A binder for the B5 domain of the chloroplastic phenylalanine--tRNA ligase beta subunit from Phaeodactylum tricornutum faces a chemically mixed site. Charged, polar and nonpolar side chains lie close together across helices, strands and loops, and any polar group that becomes buried needs a partner to replace the water it loses.

Target sequence: KVLKPIVLNYKTIVEILGPIKKRTNEHLIYISPETVTDYLKRLNFKFLFDSSTLNWEVTIPSIRSDDITREIDLIEEVGRLHGFNNFLT

Starting nanobody (VHH): QVQLVETGGGLVQPGGSLRLSCTASGFTLFFYSMHWVRQAPGKGLEWLSGIQNPEGEKFYADSVKGRFTISRDNAKNTLYLQMNSLQPDDTAVYFCAKESDLPLNDGFDYWGQGTQVTVSS

Structure prediction before any mutation:
Amino acid sequence: KVLKPIVLNYKTIVEILGPIKKRTNEHLIYISPETVTDYLKRLNFKFLFDSSTLNWEVTIPSIRSDDITREIDLIEEVGRLHGFNNFLT
Amino acid sequence: QVQLVETGGGLVQPGGSLRLSCTASGFTLFFYSMHWVRQAPGKGLEWLSGIQNPEGEKFYADSVKGRFTISRDNAKNTLYLQMNSLQPDDTAVYFCAKESDLPLNDGFDYWGQGTQVTVSS
């Protein structure tokens, strides 16, 4: 059976990872969809991005299929690449 | 290649209005917090207004509240600053700036070259 793509949603990413830590900034900022896309490319994941819904349909290579099975797993990869210490809370 | 280009500056009489435009290329303006900053002759940089990504919340310095309005047109990838009730103290070079979402780059990572606004009778 072919593995189905994982849907990665931008709103879920920002809800889970939260705003980015800034030294001098009093307003909240969040990771951009373009940065998320760059990270998926760095991981060599294939995806289709829909800018109207801000969803990535991500195909997981077989070598990663044991540890990346759900949206939260992709969000953890995004957070790891951006650096977990760079988010507030 | 990231680029920001400001236009719309010029000479205007006190009490007048101008609309500045900032057209972005190389990135999607909607997904970043964007700002207007000015520099008057012989003075430092003064932050004026910002629009926060992606929800579009708008912020203004007290010096321009009620007179200046920030907006954007996502289809044109363009940021605007509507300036009303201009006074000689508003004379400056006006810049748009892109806020970074990257950990190693606090603050604004790209700036336009600026557009001159001169308010004089």
């Amino acid at each position: 059976k072919v593995l189905k793509p994982i849907v990665l949603n931008y709103k879920t990413i920002v809800e889970i990872l939260g705003p980015i830590k800034k030294r001098t900034n009093e307003h909240l900022i969040y990771i951009s969809p373009e940065t998320v896309t760059d990270y998926l490319k760095r991981l060599n994941f294939k995806f289709l991005f829909d800018s109207s819904t801000l969803n990535w349909e991500v195909t997981i290579p077989s070598i990663r299929s044991d540890d990346i099975t759900r949206e939260i797993d992709l969000i953890e990869e995004v957070g790891r690449l951006h650096g977990f210490n760079n988010f507030l809370t | 290649q990231v680029q920001l280009v400001e236009t719309g500056g010029g000479l205007v009489q006190p009490g007048g209005s101008l609309r500045l435009s900032c057209t972005a290329s190389g990135f999607t303006l909607f997904f970043y917090s964007m700002h207007w900053v000015r520099q008057a002759p012989g003075k430092g940089l003064e932050w004026l207004s910002g629009i926060q990504n992606p929800e579009g919340e708008k912020f203004y310095a007290d010096s321009v509240k009620g007179r200046f309005t920030i907006s954007r047109d996502n289809a044109k990838n363009t940021l605007y600053l509507q300036m009303n009730s201009l006074q000689p103290d508003d004379t400056a070079v006006y810049f748009c700036a892109k806020e970074s979402d990257l950990p190693l780059n606090d603050g604004f990572d790209y700036w336009g070259q600026g557009t001159q606004v001169t308010v004089s009778s």

All structures and outcomes described here are computed predictions rather than laboratory measurements. Every mutation is in the binder, and each variant is built on and compared with the reference, the best design so far.

## Variant 1: Phe27Ile + Asp101Thr + Pro103Gly

In CDR1, Phe27 grazes target Glu34. In CDR3, Asp101 hydrogen-bonds to target Ser32, Thr35 and, through its backbone, His82, while Pro103 rests against target His82 and Asn86. When modeled, the mutations appear to impair binding severely. No reliable pose emerges, plausibly because both a hydrogen-bonding carboxylate and a loop-stiffening proline are gone.

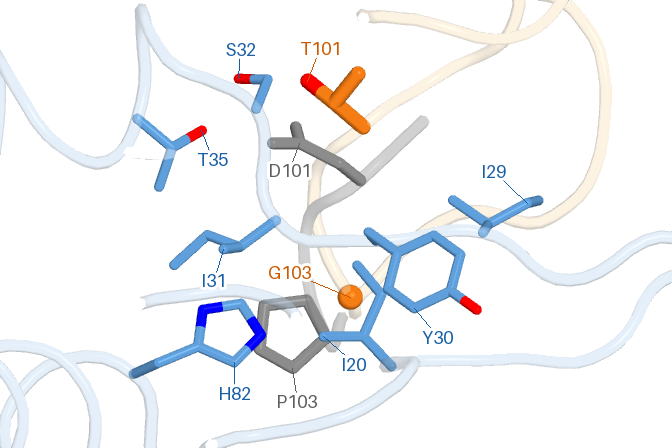
Asp101Thr and Pro103Gly near target Ser32, Thr35 and His82, with old side chains gray, new ones orange and target residues blue. These views use one predicted model apiece and draw its polar contacts as dashes; the text counts only contacts that most of the models share.

## Variant 2: Thr28His + Gly107Asp

Thr28 in CDR1 hydrogen-bonds to target Glu34 through both backbone and side chain, and Gly107 in CDR3 brushes target Lys22. If tested, this variant should come out about level with the reference, which stays. His28 keeps only the backbone bond and Asp107 finds no steady partner, suggesting that the threonine hydroxyl is dispensable.

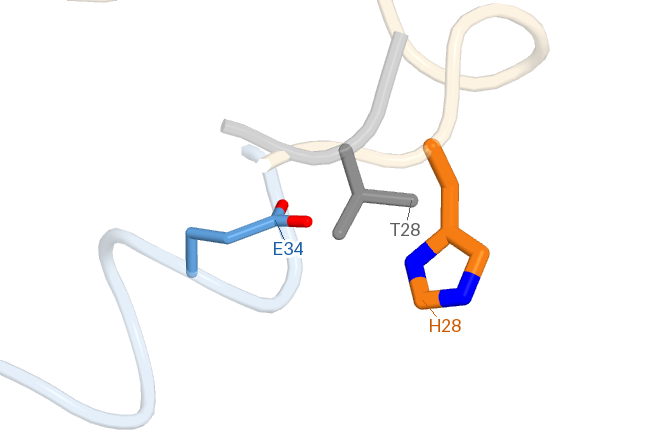
Thr28His beside target Glu34.

## Variant 3: Gln52Leu + Glu99His + Asp101Thr

Gln52 in CDR2 lies against target His27 and Leu28, hydrogen-bonding to the latter's backbone. Glu99 in CDR3 bonds to target His27, and Asp101 to target Ser32, Thr35 and His82. The predicted effect on binding is unfavorable. The complex cannot be placed with confidence, perhaps because several polar pairings are disturbed at once.

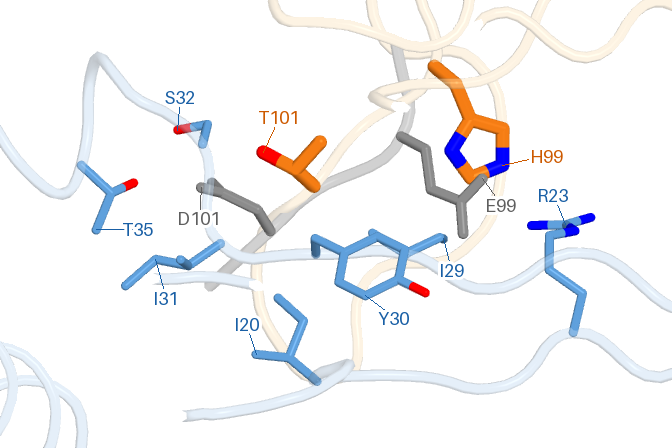
Asp101Thr and Glu99His near target Arg23, Ile29, Ser32 and Thr35.

## Variant 4: Phe27Lys + Asn53Tyr

Phe27 only skims target Glu34, and Asn53 in CDR2 lightly touches target Tyr10, Ile29 and Tyr30. In the model, this pair appears to weaken binding. Without a dependable pose, the contacts leave the loss unexplained.

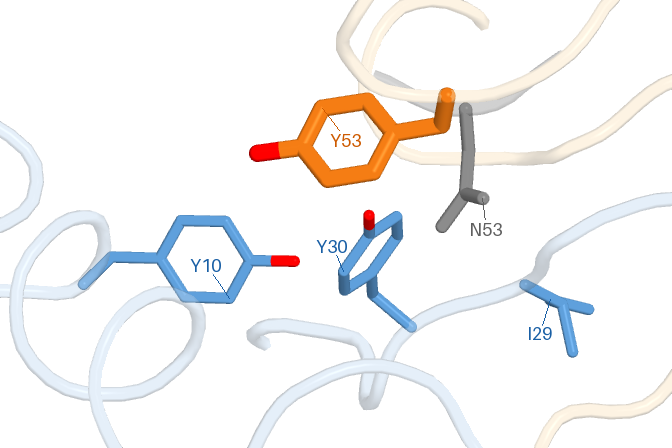
Asn53Tyr beside target Tyr10, Ile29 and Tyr30.

## Variant 5: Phe31Tyr + His35Tyr

In CDR1, Phe31 sits against target Pro33 and Leu54, while His35 has no steady target contact. This variant is expected to finish roughly even with the reference, and is not kept. Tyr31 adds contact with target Glu34, Tyr35 touches and hydrogen-bonds to target His27, and binder Asp101 meets target Ile31. The cost of stripping water from polar groups may offset these additions.

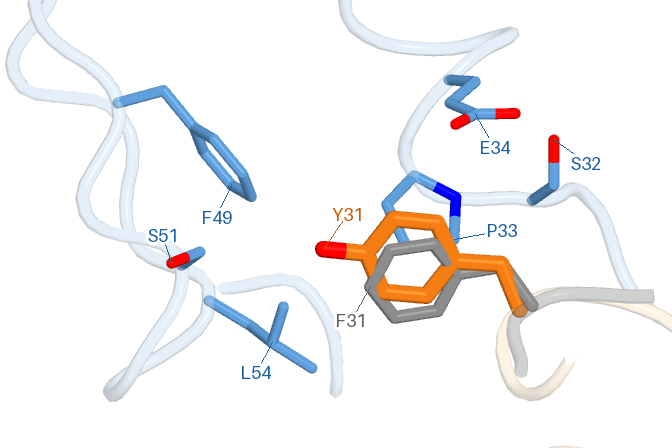
Phe31Tyr among target Pro33, Glu34, Phe49 and Leu54.

## Variant 6: Phe31Asn + Gly107Tyr

The Phe31 ring covers target Pro33 and Leu54, and Gly107 just reaches target Lys22. The computed effect on binding is strongly unfavorable, with no trustworthy pose. Asparagine may cover the nonpolar patch poorly, or tyrosine may crowd CDR3.

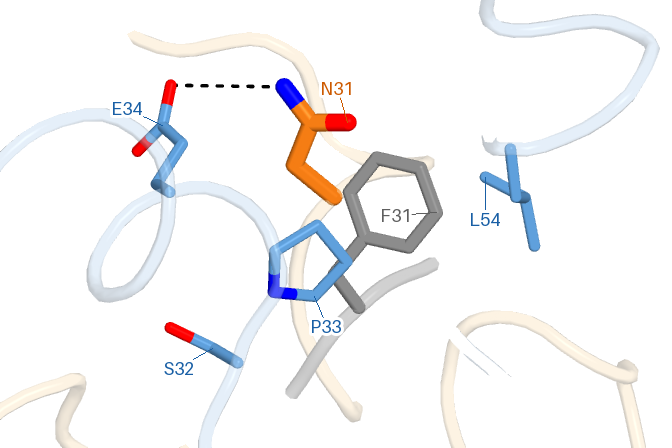
Phe31Asn near target Pro33, Glu34 and Leu54.

## Variant 7: Phe31Tyr + Asp106Gly

Phe31 contacts target Pro33 and Leu54, while Asp106 in CDR3 leans on target Arg23. Modeled together, the mutations appear to enhance binding, and this variant becomes the reference. Tyr31 keeps the old contacts and adds target Glu34 and Phe49, and the Gly106 backbone hydrogen-bonds to target Lys21. Glycine may let the loop settle against the target strand, although neither mutation is tested alone.

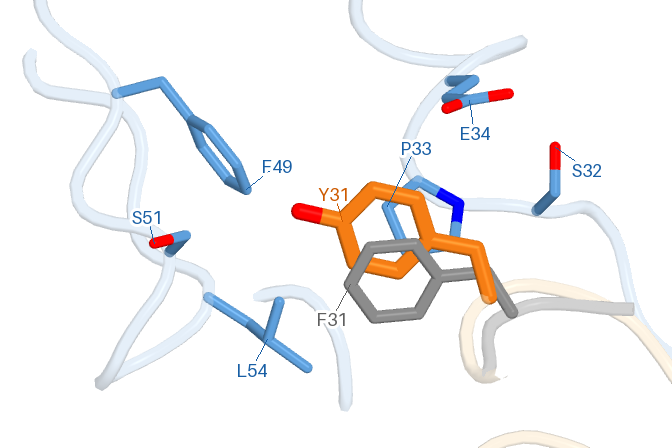
Phe31Tyr with target Pro33, Glu34, Phe49 and Leu54.

## Variant 8: His35Phe + Leu102Ile

His35 now grazes target His27, and Leu102 in CDR3 brushes target Thr35 and His82. If tested, the pair should fall behind the reference. Phe35 presses against target His27, and Ile102 keeps the same faint contacts as leucine. These changes do not explain the decline.

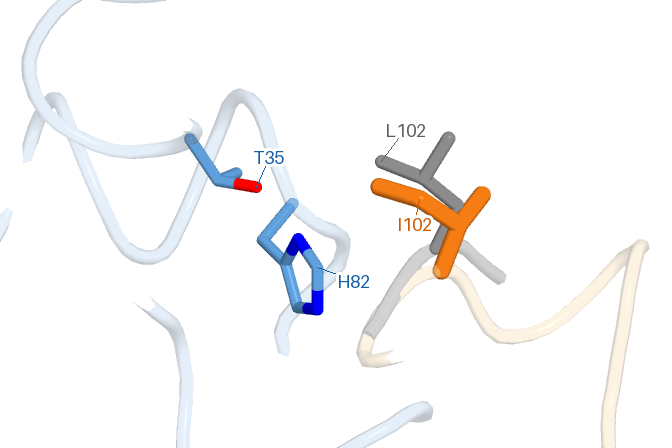
Leu102Ile near target Thr35 and His82.

## Variant 9: Glu99Gln + Asp101Met

In this reference, Glu99 forms salt bridges with target Lys21 and Arg23 and touches target Ile29. Asp101 retains its hydrogen bonds and lies against target Ile31 and Ser32. The predicted effect on binding is highly unfavorable, and no convincing pose is found. The lost carboxylates are the likely cause: glutamine cannot form salt bridges, and methionine is a poor hydrogen-bond acceptor.

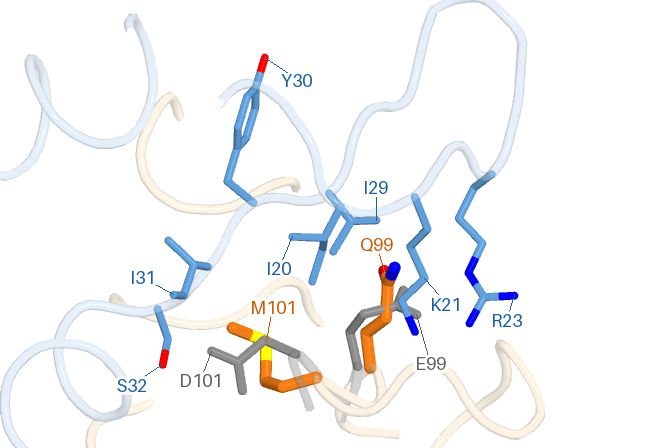
Asp101Met and Glu99Gln laid onto the reference pose, near target Lys21, Arg23, Ile31 and Ser32.

## Variant 10: Pro54Trp + Leu104Gly

Pro54 in CDR2 rests on target Tyr10, while Leu104 in CDR3 has no lasting target contact. In the model, these mutations appear to enhance binding greatly, and both pass into the reference.

Trp54 spans target Tyr10, Lys11 and Leu54, while Gly104 still has no steady partner. Framework residues Trp47 and Tyr60 now engage target Asn25, and binder Gln52 meets target His27, though binder Glu55 loses a salt bridge to target Lys11. Broader nonpolar burial, a more pliable CDR3, or both could account for the gain.

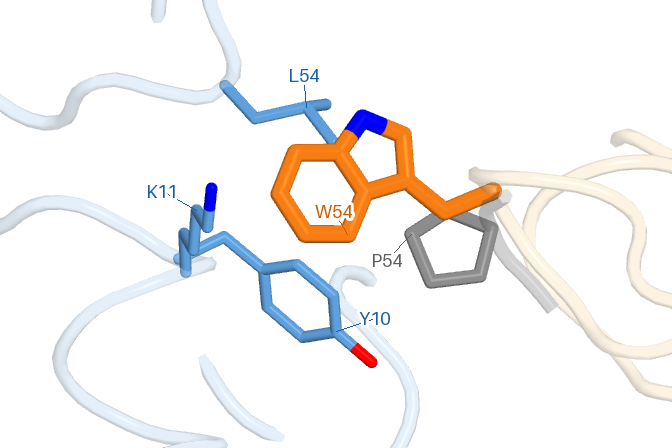
Pro54Trp beside target Tyr10, Lys11 and Leu54.

## Variant 11: Ile51Phe + Gly107Leu + Phe108Asn

Ile51 in CDR2 skims target His27. In CDR3, Gly107 brushes target Lys21 and Arg23, and Phe108 lies against that arginine. This variant is expected to trail the reference by a wide margin. None of the new residues holds a target contact, and the losses include the Gly106 backbone bond to target Arg23 and the Trp47 contact with target Asn25. Added bulk or the missing ring may unseat CDR3.

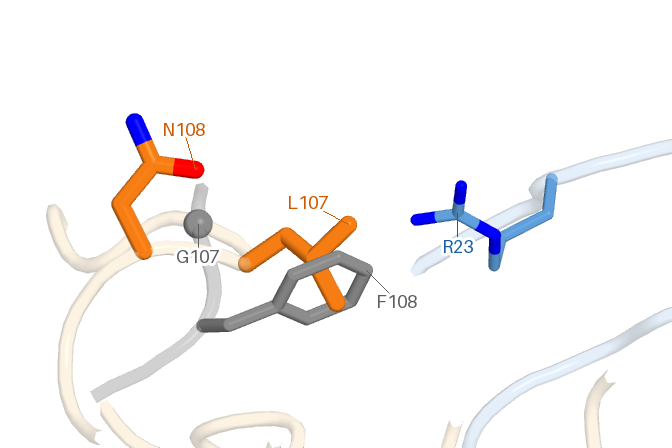
Gly107Leu and Phe108Asn near target Arg23.

## Variant 12: Trp54Val + Glu55Tyr + Glu99Asp

Trp54 covers target Tyr10, Lys11 and Leu54, its neighbor Glu55 hardly reaches target Lys11, and Glu99 pairs with target Lys21 and Arg23. The computed effect on binding is favorable, making this variant the reference.

Val54 contacts target Tyr10, Pro33 and Leu54, while Tyr55 lies against target Tyr10 and Lys11. Asp99 preserves the salt bridges and the contact with target Ile29. Valine and tyrosine may cover the patch better than tryptophan alone, and the shorter acid may lose less freedom on pairing, but their contributions cannot be separated.

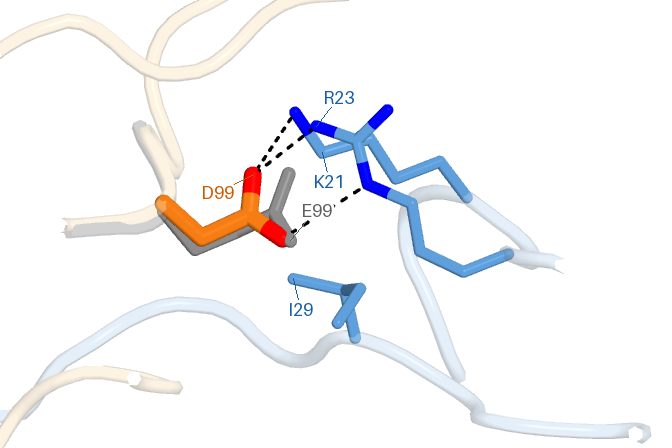
Glu99Asp with target Lys21, Arg23 and Ile29.

## Variant 13: Leu102Gly + Pro103His

Leu102 lightly touches target Thr35 and His82, and Pro103 sits against target His82 and Asn86. When modeled, the pair appears to impair binding. Gly102 grazes target Ile20 and Lys21, while His103 hydrogen-bonds to target Asn86 but leaves His82. Binder Ser100 gains a bond to target Lys21, yet binder Asn105 and Gly107 lose backbone bonds to target Lys21 and Arg23, respectively. The original pair probably helps shape the loop.

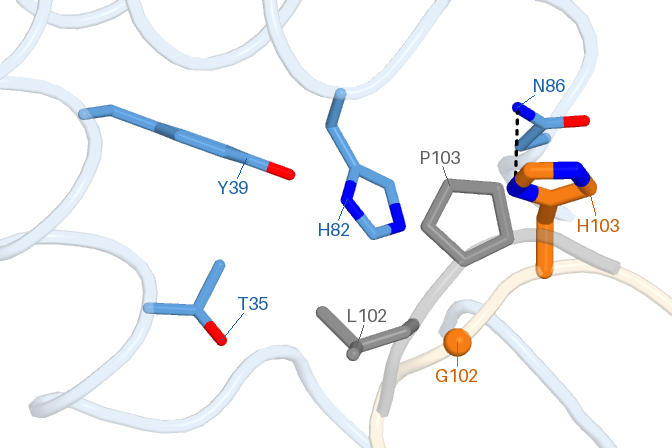
Pro103His and Leu102Gly near target Thr35, Tyr39, His82 and Asn86.

## Variant 14: His35Leu + Gly50Gln

His35 in CDR1 and Gly50 in CDR2 both make glancing contact with target His27. If tested, this variant should come out behind the reference. Gln50 presses on that histidine, Leu35 has no steady partner, and the pose shifts. CDR1 gains contacts, but binder Trp47, Asn53 and Val54 lose theirs with target Asn25, Tyr10 and Pro33, respectively. The glutamine may need more room than the reference pose allows.

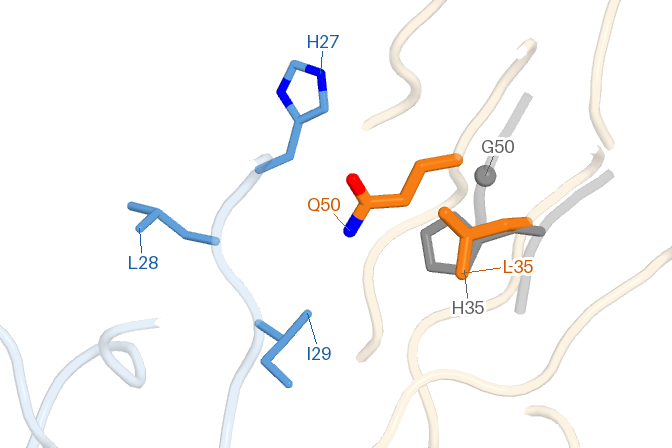
Gly50Gln and His35Leu near target His27, Leu28 and Ile29.

## Variant 15: Asp99His + Ser100Ile + Gly106Phe

Asp99 bridges target Lys21 and Arg23, which also hydrogen-bond to the backbones of binder Ser100 and Gly106, respectively. The predicted effect on binding is sharply unfavorable. His99 keeps only the contact with target Ile29, Ile100 retains its backbone bond, and Phe106 trades its bond for contact with target Lys21. The framework also releases target Asn25. Nonpolar bulk seems a poor substitute for the lost polar pairings.

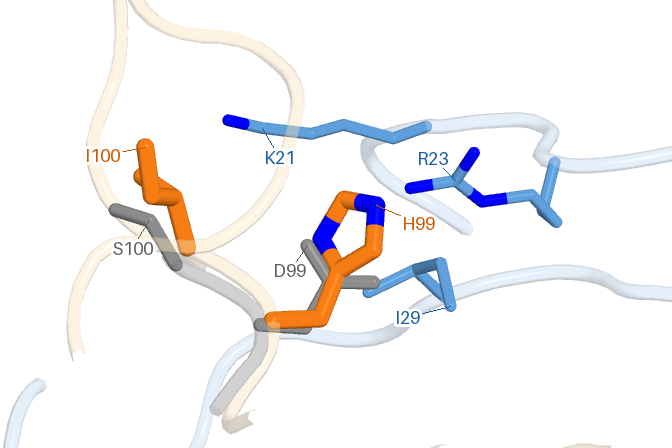
Asp99His and Ser100Ile near target Lys21, Arg23 and Ile29.

## Variant 16: Asp99Ser + Asn105Ser

Asp99 pairs with target Lys21 and Arg23, and the Asn105 backbone bonds to that same lysine. In the model, the two serines appear to weaken binding. Neither holds a target contact, and binder Gly106 loses its bond to target Arg23. New contacts from binder Ser33 and Asn53 to target Ile29 and Tyr30 apparently cannot make up for the missing charge and backbone bonds.

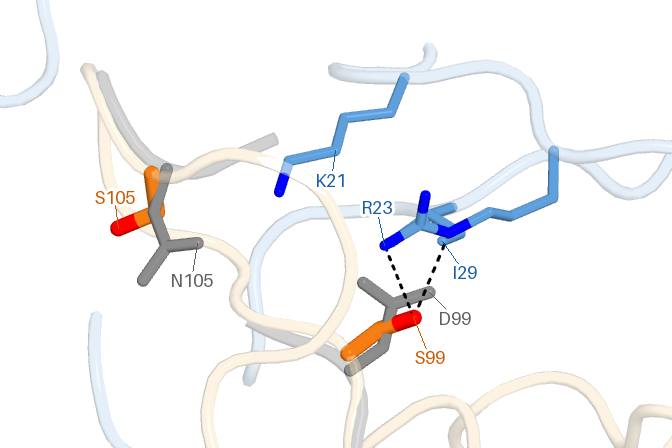
Asp99Ser and Asn105Ser near target Lys21, Arg23 and Ile29.

## What the predictions favor

The best design overall is variant 12, which is predicted to bind far better than the start. Relative to the start, it carries Phe31Tyr + Pro54Val + Glu55Tyr + Glu99Asp + Leu104Gly + Asp106Gly.

Final sequence: QVQLVETGGGLVQPGGSLRLSCTASGFTLFYYSMHWVRQAPGKGLEWLSGIQNVYGEKFYADSVKGRFTISRDNAKNTLYLQMNSLQPDDTAVYFCAKDSDLPGNGGFDYWGQGTQVTVSS

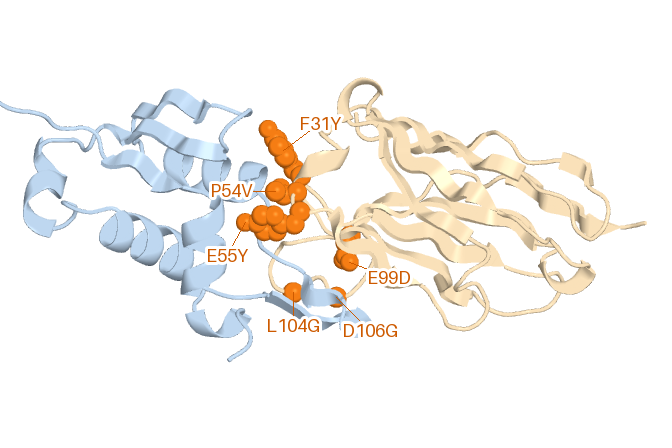
The whole final complex, with the target pale blue, the binder pale orange and side chains that differ from the start as orange spheres.

In CDR3, the predictions favor an acid at position 99 to pair with target Lys21 and Arg23, and Asp101 to hydrogen-bond with target Ser32 and Thr35. They also favor keeping Pro103 against target His82 and Asn86, and Phe108 against target Arg23. Glycines at binder positions 104, 106 and 107 may help the loop bring its backbone up to the basic residues.

In CDR1 and CDR2, the preferred pattern is an aromatic residue at 31 over target Pro33, with a nonpolar residue at 54 and tyrosine at 55 around target Tyr10 and Lys11. Binder Tyr32, Gln52 and Asn53 supply hydrogen bonds to target Glu34, the Leu28 backbone and Tyr10, respectively, while framework Trp47 and Tyr60 engage target Asn25.

The predictions disfavor combinations that remove either CDR3 acid, replace Pro103, or put large uncharged side chains at binder positions 50, 106 or 107. Because every variant changes several residues, these preferences are firmer for the combinations than for any single mutation.